Researcher: The target is a HigA family addiction module antidote protein from an Alphaproteobacteria bacterium.

Target sequence: MAINRKDLDAGVVDFAGLVSGEKIAPIHPGEILGEMIRSRNITPYRVAKDTKMPLTRLTAILGGSRAITADTSIRLGKYFGQGPAFWLNLQAAYGIRKALADEDAFQGIEPLVESG

Starting nanobody, numbered sequentially like the target: EVQLQASGGGFVQPGGSLRLSCAASGSTPSRFAVGWFRQAPGKEREFVSAIIFGRRDWSYYADSVKGRFTISRDNSKNTVYLQMNSLRAEDTATYYCAPDGAMDDDDDAKYWGQGTQVTVSS

Predicted structure:
């Protein structure tokens, strides 16, 4: 199994900490989106207009204070050609990694044991 | 109603510099970005620059001002600045700053406040 640096940068959980105990901080998908917009030399105003979403929704996502919803993921996926679930999947991975940073919150939960 | 107030305009020769400031004049509504816009007489309002607040700030510029204008902020003063260098006659306009919420409204006049005049001439 190979560890991919792009997966680590997208906040996807993998085995990166097995060697040193080092953890990769989760990256809000808005940071990934912001870099994509900048690298294409376009503006959030153009993106919001072309995807027909409120600018405040987009700027809050880019700033990291708002989650990407299914509606937003569909619009961005259509606009950037990535399919409808791409951004929602990044948001979900971020949410899980962020939640798991609170190690105590999930202590003591055991898998269901079934006879059978 | 809270408005962002633009200030720092003036008269300057071509090639000169000005620094505009954008500050709240009261209780500030929640906002995640500040944009600068300008309007010359008889022309449509046009986008100049924006800064989006986050873990790191994202700065954006219209093609006509890239390399000459720089947007920044000072969190301790809750103020956004537009440094305008290498000014040209076509930069002459009234400059406005607005939060991203105002940019969503169709009219958005209630958030634009008073502009600040920038005049570039010999």
């Amino acid at each position: 199994m190979a560890i991919n640096r792009k997966d680590l940068d997208a906040g996807v959980v993998d085995f990166a900490g097995l060697v040193s105990g080092e953890k990769i901080a989760p990256i809000h998908p808005g940071e990934i989106l912001g870099e994509m917009i900048r690298s294409r030399n376009i503006t959030p105003y153009r993106v919001a207009k072309d995807t027909k979403m409120p600018l405040t929704r987009l700027t809050a996502i880019l700033g990291g204070s708002r989650a990407i919803t299914a509606d937003t993921s569909i619009r961005l996926g259509k606009y950037f050609g990535q399919g409808p679930a791409f951004w929602l999947n990044l948001q979900a991975a971020y949410g899980i990694r962020k939640a798991l940073a609170d190690e105590d919150a999930f202590q003591g939960i055991e898998p269901l044991v079934e006879s059978g | 109603e809270v408005q962002l107030q633009a200030s720092g305009g003036g008269f300057v020769q071509p090639g000169g510099s000005l620094r505009l400031s954008c500050a709240a004049s009261g209780s500030t509504p929640s906002r995640f970005a500040v944009g600068w816009f300008r309007q010359a007489p008889g022309k449509e309002r046009e986008f100049v620059s924006a800064i989006i607040f986050g873990r790191r700030d994202w700065s954006y510029y219209a093609d006509s001002v890239k390399g000459r204008f720089t947007i920044s902020r000072d969190n301790s003063k809750n103020t956004v600045y537009l440094q305008m260098n290498s000014l040209r006659a076509e930069d002459t306009a009234t400059y406005y700053c607005a939060p991203d919420g105002a940019m969503d409204d169709d009219d958005d006049a209630k958030y634009w406040g008073q502009g600040t005049q920038v005049t570039v001439s010999s």

Modeller: Every structure and every effect on binding discussed here is computed, not measured.

Researcher: The first step is F32Y in the binder's CDR1, where the phenylalanine rests against target T59, A60 and S65. What does adding a hydroxyl do?

Modeller: Predicted binding is essentially unchanged, so the starting design remains the incumbent. Of those partners, the tyrosine keeps only A60. Binder I52 also loses target P44, and binder Y60 loses target T43, so these contacts seem dispensable here.

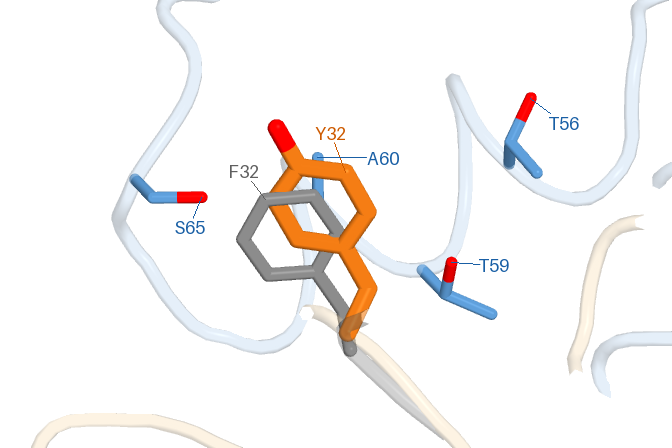
F32Y beside target T56, T59, A60 and S65, with the old side chain gray, the new one orange and the target's residues blue. The close-ups each come from a single predicted structure, whose polar contacts are dashed; some don't hold up in repeat predictions, and the text doesn't count them.

Researcher: What about F32N/G35A? That replaces the same ring, along with a CDR1 glycine that grazes target Y45.

Modeller: The pair is computed to be favorable and becomes the incumbent. Binder N32 still packs against target T59 and A60, while A35 makes no lasting contact. Binder W58 gains a hydrogen bond to the backbone of target L62, and binder D104 stops packing on target T56. A small polar residue may suit the threonine's neighborhood, or alanine may steady the nanobody, but the two effects can't be separated.

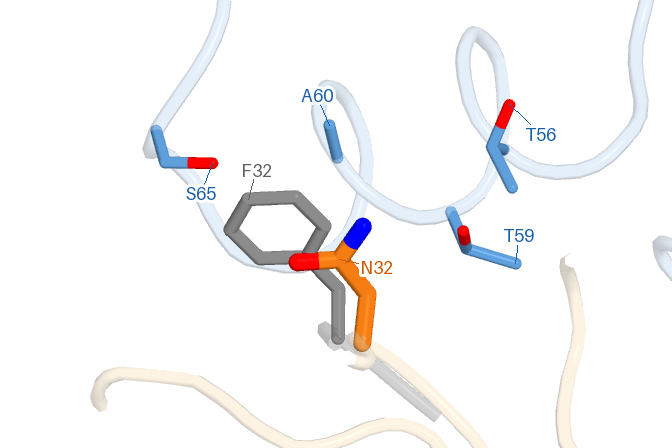
F32N with target T56, T59, A60 and S65.

Researcher: Next is F53I in CDR2, where the phenylalanine only brushes target G63.

Modeller: Predicted binding holds level, and the mutation is not kept. Isoleucine is just as peripheral, which probably explains the indifference. A backbone hydrogen bond appears between binder R55 and target G63, without evident benefit.

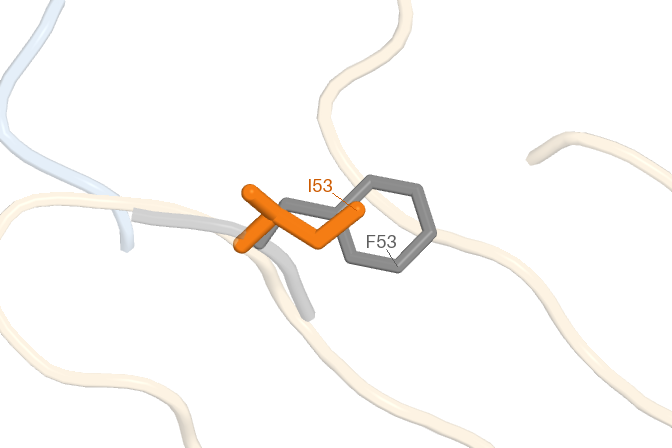
F53I, with no target residue near enough to be drawn.

Researcher: And G54Q/D57N/D105P? In CDR2, G54 skims target G63 and D57 has no regular partner. In CDR3, D105 just reaches target K49.

Modeller: That is a large predicted loss, and the incumbent stays. The variant has no reliable docked position, so its contacts can't be read. Replacing a glycine and adding a proline both restrict the backbone and could distort the loops, but no single mutation can be blamed.

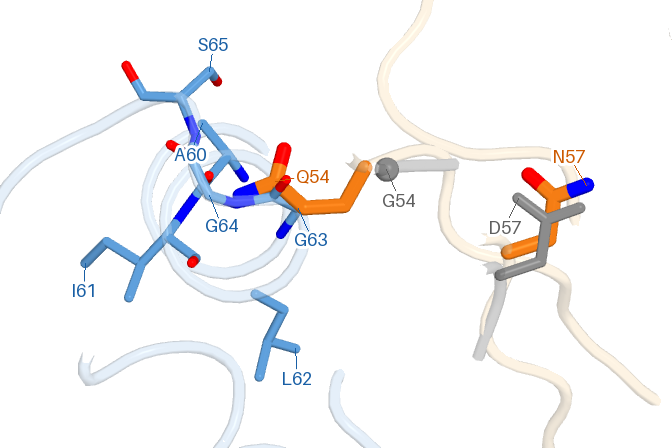
G54Q and D57N, overlaid on the incumbent's pose, near target A60 through S65.

Researcher: How does F53Y/G54R fare? Both CDR2 residues lie at the edge of target G63.

Modeller: It is predicted to bind more weakly and is dropped. Again the binder can't be placed with confidence. Losing glycine 54 is common to this step and the previous one, which makes it a suspect, though the tyrosine may contribute.

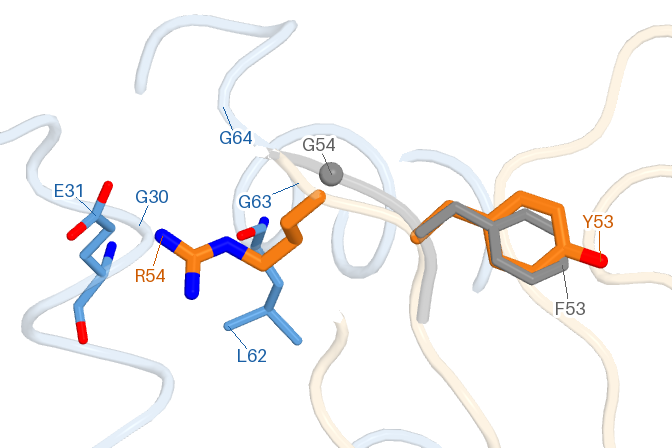
F53Y/G54R, superimposed on the incumbent's pose, with target G30, E31, L62, G63 and G64.

Researcher: Consider I52N/M103V. I52, in CDR2, sits against target P44, T59 and L62, and M103, in CDR3, leans on target L55.

Modeller: Together they are predicted to diminish binding sharply, so neither is kept. No dependable pose emerges. Proline, leucine and the threonine methyl offer a largely nonpolar surface, where an asparagine amide would plausibly lack hydrogen-bond partners. The shorter residue at 103 could also play a part.

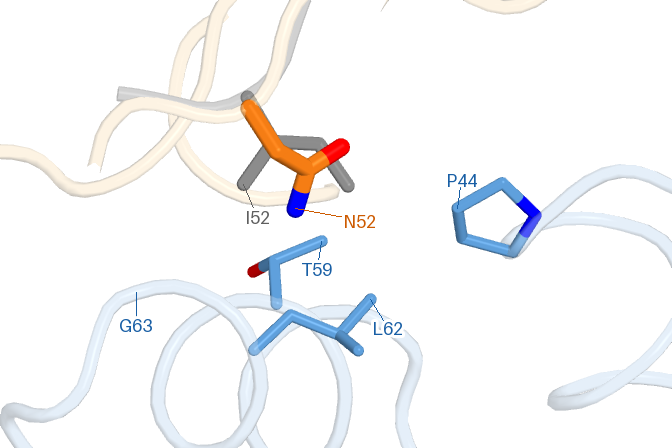
I52N among target P44, T59, L62 and G63.

Researcher: What happens with W58Q? This CDR2 tryptophan lies along a target helix, touching E31, G34, E35 and R38, and hydrogen-bonds to the backbone of target L62.

Modeller: The variant is predicted to bind more tightly and takes over as incumbent. Glutamine gives up the ring's packing but preserves the bond to L62. I infer that this bond matters more than the bulk, and that a slim polar side chain is more comfortable beside these charged residues.

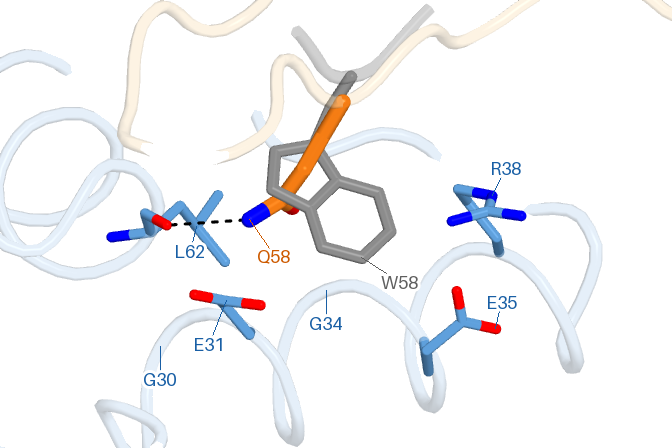
W58Q with target G30, E31, G34, E35, R38 and L62.

Researcher: Then I52L/R55Y, both in CDR2. I52 now touches target T59 and L62, and binder R55 forms a salt bridge with target E31.

Modeller: This is computed to be strongly unfavorable, and the incumbent stands. Binder L52 packs against target P44, T59 and L62, while binder Y55 rests on target E31 and makes a backbone hydrogen bond with target G63. The salt bridge is gone, though. That is a plausible cause, but leucine's different branching may also fit less well.

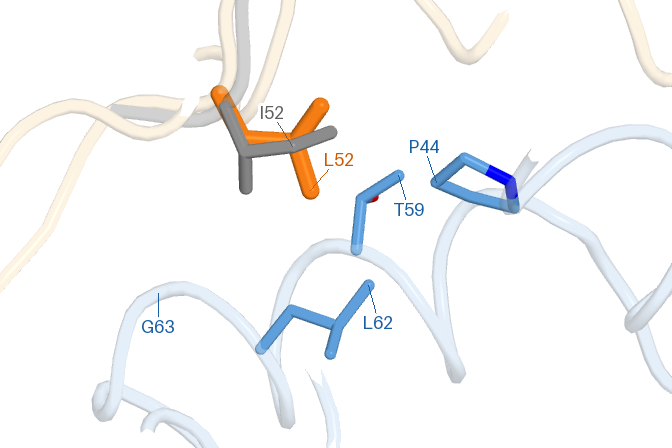
I52L against target P44, T59, L62 and G63.

Researcher: What of N32K/G54R/D100E? Binder N32 touches target T59 and A60, and G54 borders target G63. D100, in CDR3, packs against target L55, T56 and T59 and hydrogen-bonds to T59.

Modeller: The predicted loss is large, and all three are discarded. There is no trustworthy pose to inspect. Each mutation lengthens a side chain close to the target, so crowding is possible at any of them.

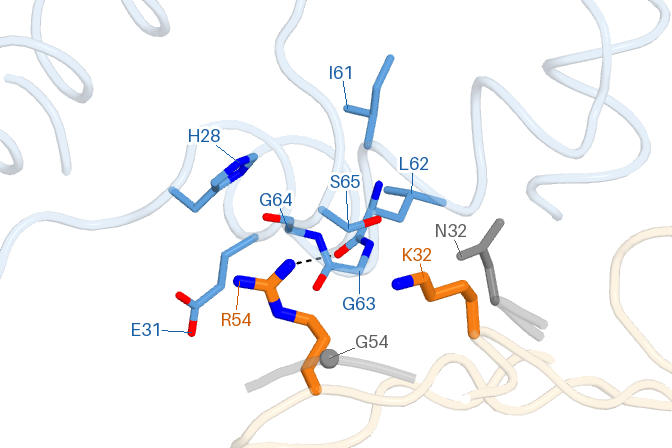
N32K and G54R near target H28, E31 and I61 through S65.

Researcher: Suppose D100Q is made alone, at that same aspartate beside target L55, T56 and T59.

Modeller: It is predicted to bind far more weakly and is not kept. Glutamine still touches T56 and T59, but loses both the L55 contact and the hydrogen bond to T59. In this loop, the short carboxylate seems well placed to accept a bond from the threonine, and a longer, neutral amide does not reproduce that.

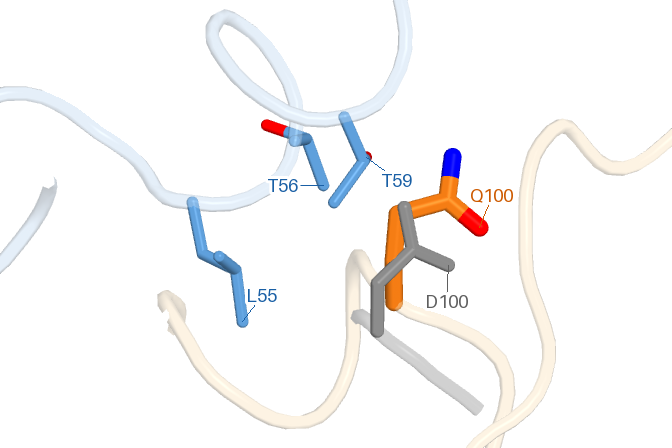
D100Q beside target L55, T56 and T59.

Researcher: How about A109F, at a CDR3 position with no consistent target contact?

Modeller: It is computed to be neutral, leaving the incumbent in place. The ring finds no partner on the target, so the extra hydrophobic surface probably has nothing to offer. Binder D104 loses its hydrogen bond to the backbone of target T56 at no apparent cost.

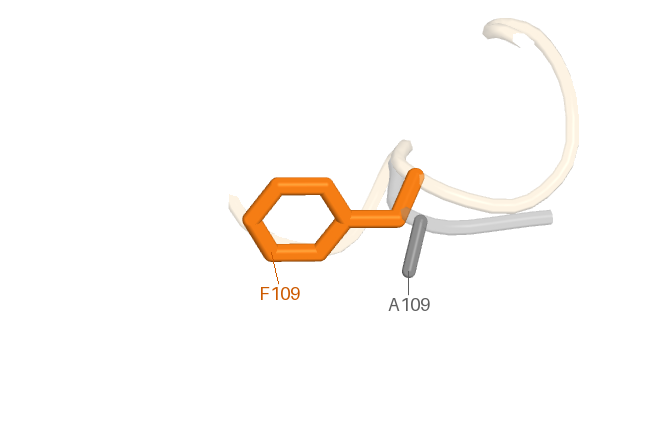
A109F, with no target residue within drawing range.

Researcher: And I52E by itself, replacing the isoleucine that lies against target T59 and L62?

Modeller: That is predicted to diminish binding greatly, and isoleucine stays. No convincing complex forms in the prediction. Since nothing else changes, the effect belongs to position 52. The likely reason is the cost of stripping water from a charged group to press it against a mostly nonpolar patch.

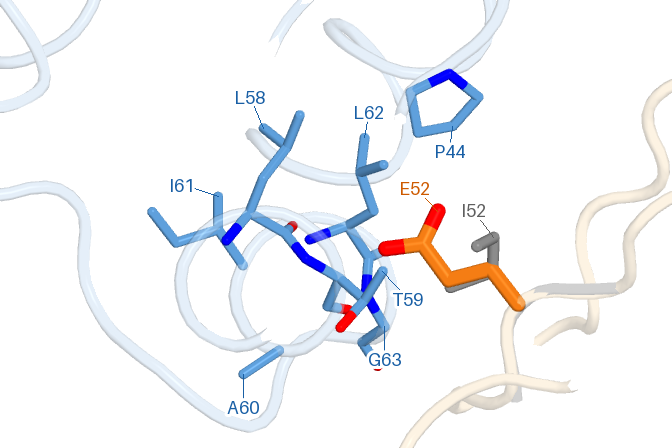
I52E, placed on the incumbent's pose, with target P44 and L58 through G63.

Researcher: D100Y/M103V/D104T changes three CDR3 residues. D100 holds target L55, T56 and T59, and M103 touches target Y45 and L55. D104 packs against target P54 and L55 and hydrogen-bonds to the backbone of L55 and T56.

Modeller: The predicted result is about even, so the incumbent is retained. Binder Y100 packs against target P44, Y45 and L55 and hydrogen-bonds to the Y45 backbone. Binder V103 has no stable contact, and T104 touches target Y45. Binder N32 gains a hydrogen bond to target T59 while leaving A60. These new interactions may offset the lost ones, so aspartate at 100 is not the only workable choice.

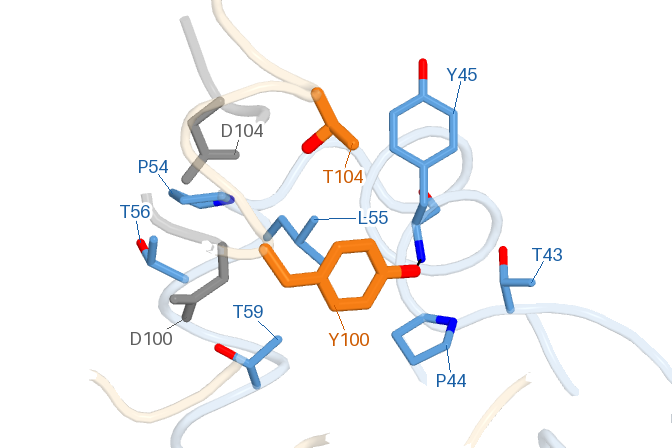
D100Y and D104T with target T43, P44, Y45, P54, L55, T56 and T59.

Researcher: What comes of N32M/G54S/Q58H? Binder N32 meets target T59 and A60, G54 grazes target G63, and Q58 bonds to the backbone of target L62.

Modeller: A large predicted loss, with nothing carried forward. The binder's placement is too uncertain to describe. Histidine might miss the backbone bond, or even serine might be too much at 54, but this step can't distinguish those from an effect of methionine.

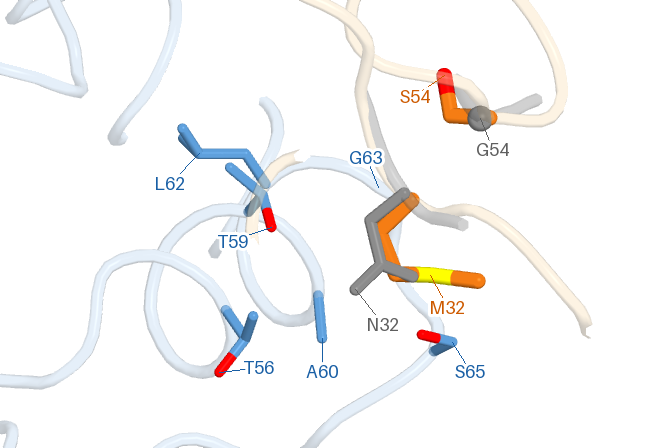
N32M and G54S near target T56, T59, A60, L62, G63 and S65.

Researcher: Now I52N/Q58Y. Both binder residues meet target L62, I52 through packing and Q58 through its hydrogen bond, and I52 also touches target T59.

Modeller: The combination is computed to be highly unfavorable and is set aside. The pose shifts, with binder N52 touching only target T59 and Y58 making no persistent contact. In the framework, F47 gains target Y45 and Y60 loses target I37. Letting go of L62 at both positions may be what allows the binder to slide.

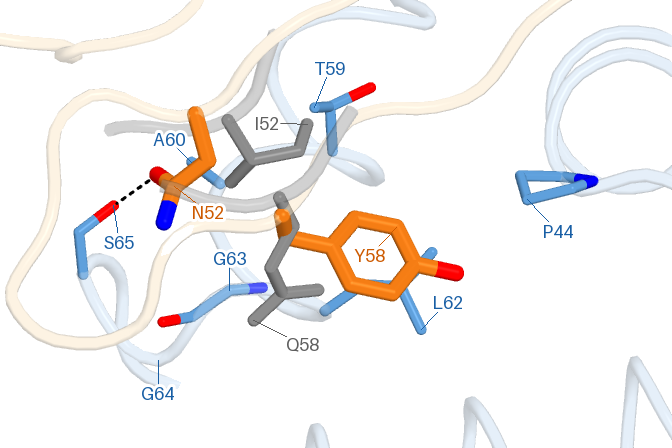
I52N/Q58Y, with the old binder overlaid on the new pose, near target P44, T59, A60 and L62 through S65.

Researcher: What about I52F/R55K? These are the isoleucine on target T59 and L62 and the arginine paired with target E31.

Modeller: Binding is predicted to be much weaker, so the incumbent continues. No pose is well supported. Keeping hydrophobicity and positive charge is apparently not enough: phenylalanine may be too large, or lysine may not match arginine's reach and geometry.

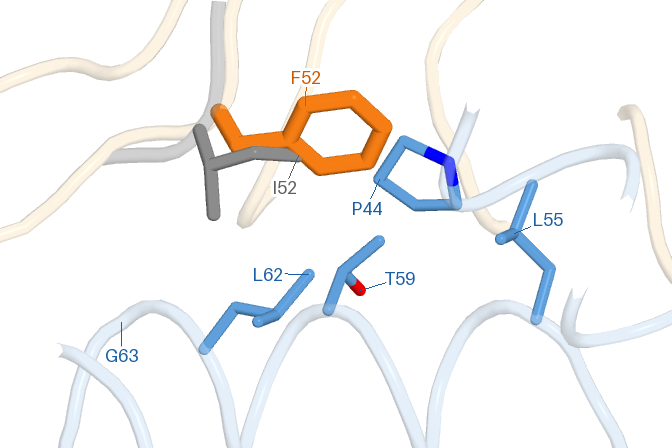
I52F amid target P44, L55, T59, L62 and G63.

Researcher: Take G101S/M103T/D104S in CDR3. G101 skims target T56, and M103 packs against target Y45 and L55. D104 touches target P54 and L55 and bonds to the backbone of L55 and T56.

Modeller: The trio is predicted to boost binding and becomes the incumbent. Binder S101 still only skims target T56, T103 keeps target Y45, and S104 has no regular contact. Meanwhile, binder A35 and F47 gain packing against Y45. Smaller residues at 103 and 104 may let that tyrosine settle against the nanobody's body, although the credit can't be divided among the mutations.

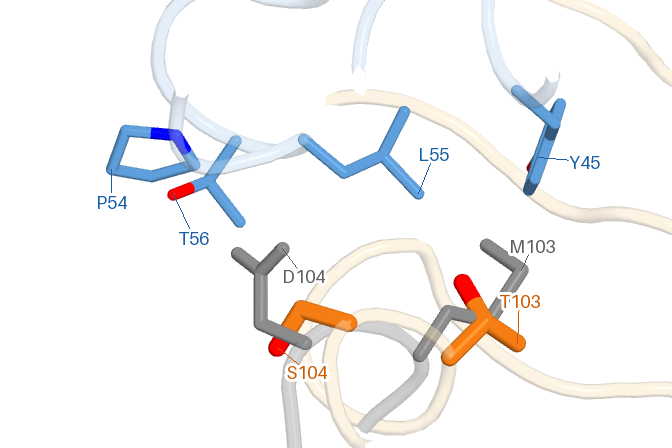
M103T and D104S with target Y45, P54, L55 and T56.

Researcher: What does G54P do alone, where the binder's glycine just reaches target G63?

Modeller: It is predicted to diminish binding severely, and glycine is retained. Proline packs against G63, so contacts alone don't explain the result. The CDR2 turn may need a backbone shape, or a close approach to the target, that glycine allows. That would fit the predicted losses in variants carrying glutamine, arginine or serine here too.

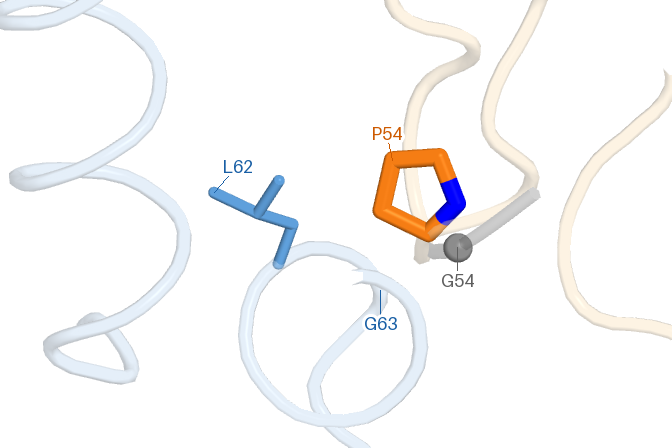
G54P next to target L62 and G63.

Researcher: And V34Y/I52V/S59W? Binder V34, in CDR1, brushes target Y45. In CDR2, I52 packs against target P44, T59 and L62, and S59 grazes target R38.

Modeller: This is computed to be unfavorable and is not adopted. Neither new aromatic ring gets beyond a glancing contact. Binder V52 keeps target T59 and L62 but loses P44, and binder Q58 loses a hydrogen bond it makes to target R38 in the incumbent. The added bulk may disturb the nanobody, or valine may underfill the site.

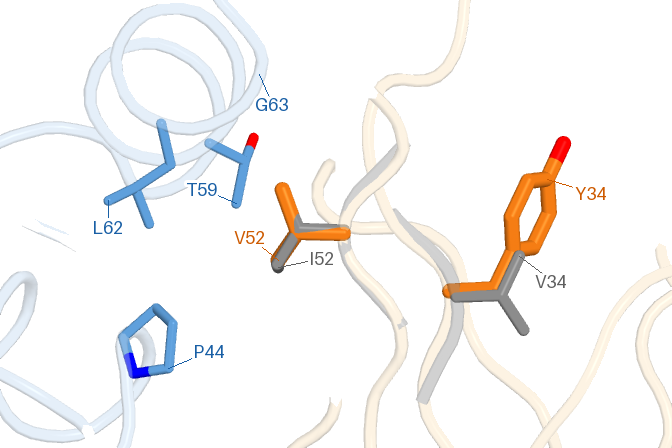
V34Y and I52V, shown with target P44, T59, L62 and G63.

Researcher: Which design comes out best overall?

Modeller: The one carrying F32N/G35A/W58Q/G101S/M103T/D104S. It is predicted to bind far more tightly than the start, with moderate confidence in the modelled interface.

Its sequence is: EVQLQASGGGFVQPGGSLRLSCAASGSTPSRNAVAWFRQAPGKEREFVSAIIFGRRDQSYYADSVKGRFTISRDNSKNTVYLQMNSLRAEDTATYYCAPDSATSDDDDAKYWGQGTQVTVSS

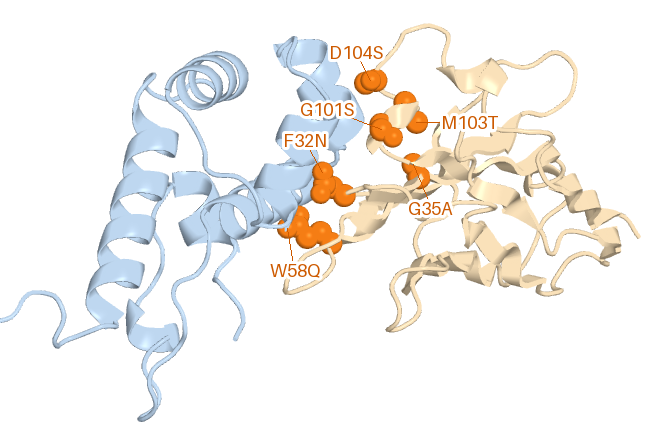
The final complex, with the target pale blue, the binder pale orange and the side chains that differ from the start as orange spheres.

Researcher: So what does this target want from a binder?

Modeller: The predictions favor isoleucine at binder position 52, against target P44, T59 and L62, and glycine at 54. Every variant replacing either is a predicted loss, though only I52E and G54P isolate those positions. They favor glutamine over tryptophan at 58, bonding to the backbone of target L62 and to R38. Arginine at 55, paired with target E31, looks worth keeping, though it is never changed alone.

Around target T59, the favored arrangement has binder D100 making a hydrogen bond, with small N32 and A33 packed alongside. Target Y45 is cradled by binder A35, F47, A50 and T103, with short polar residues at 101 and 104 nearby. The framework contributes too: binder Y60 packs against target I37, R38 and P44 and bonds to the G34 backbone, while binder D63 and K66 hydrogen-bond to target N41.

The predictions argue against charged or polar residues at 52, proline and probably any other replacement at 54, and glutamine at 100. Extra aromatic bulk at the margins brings no predicted gain.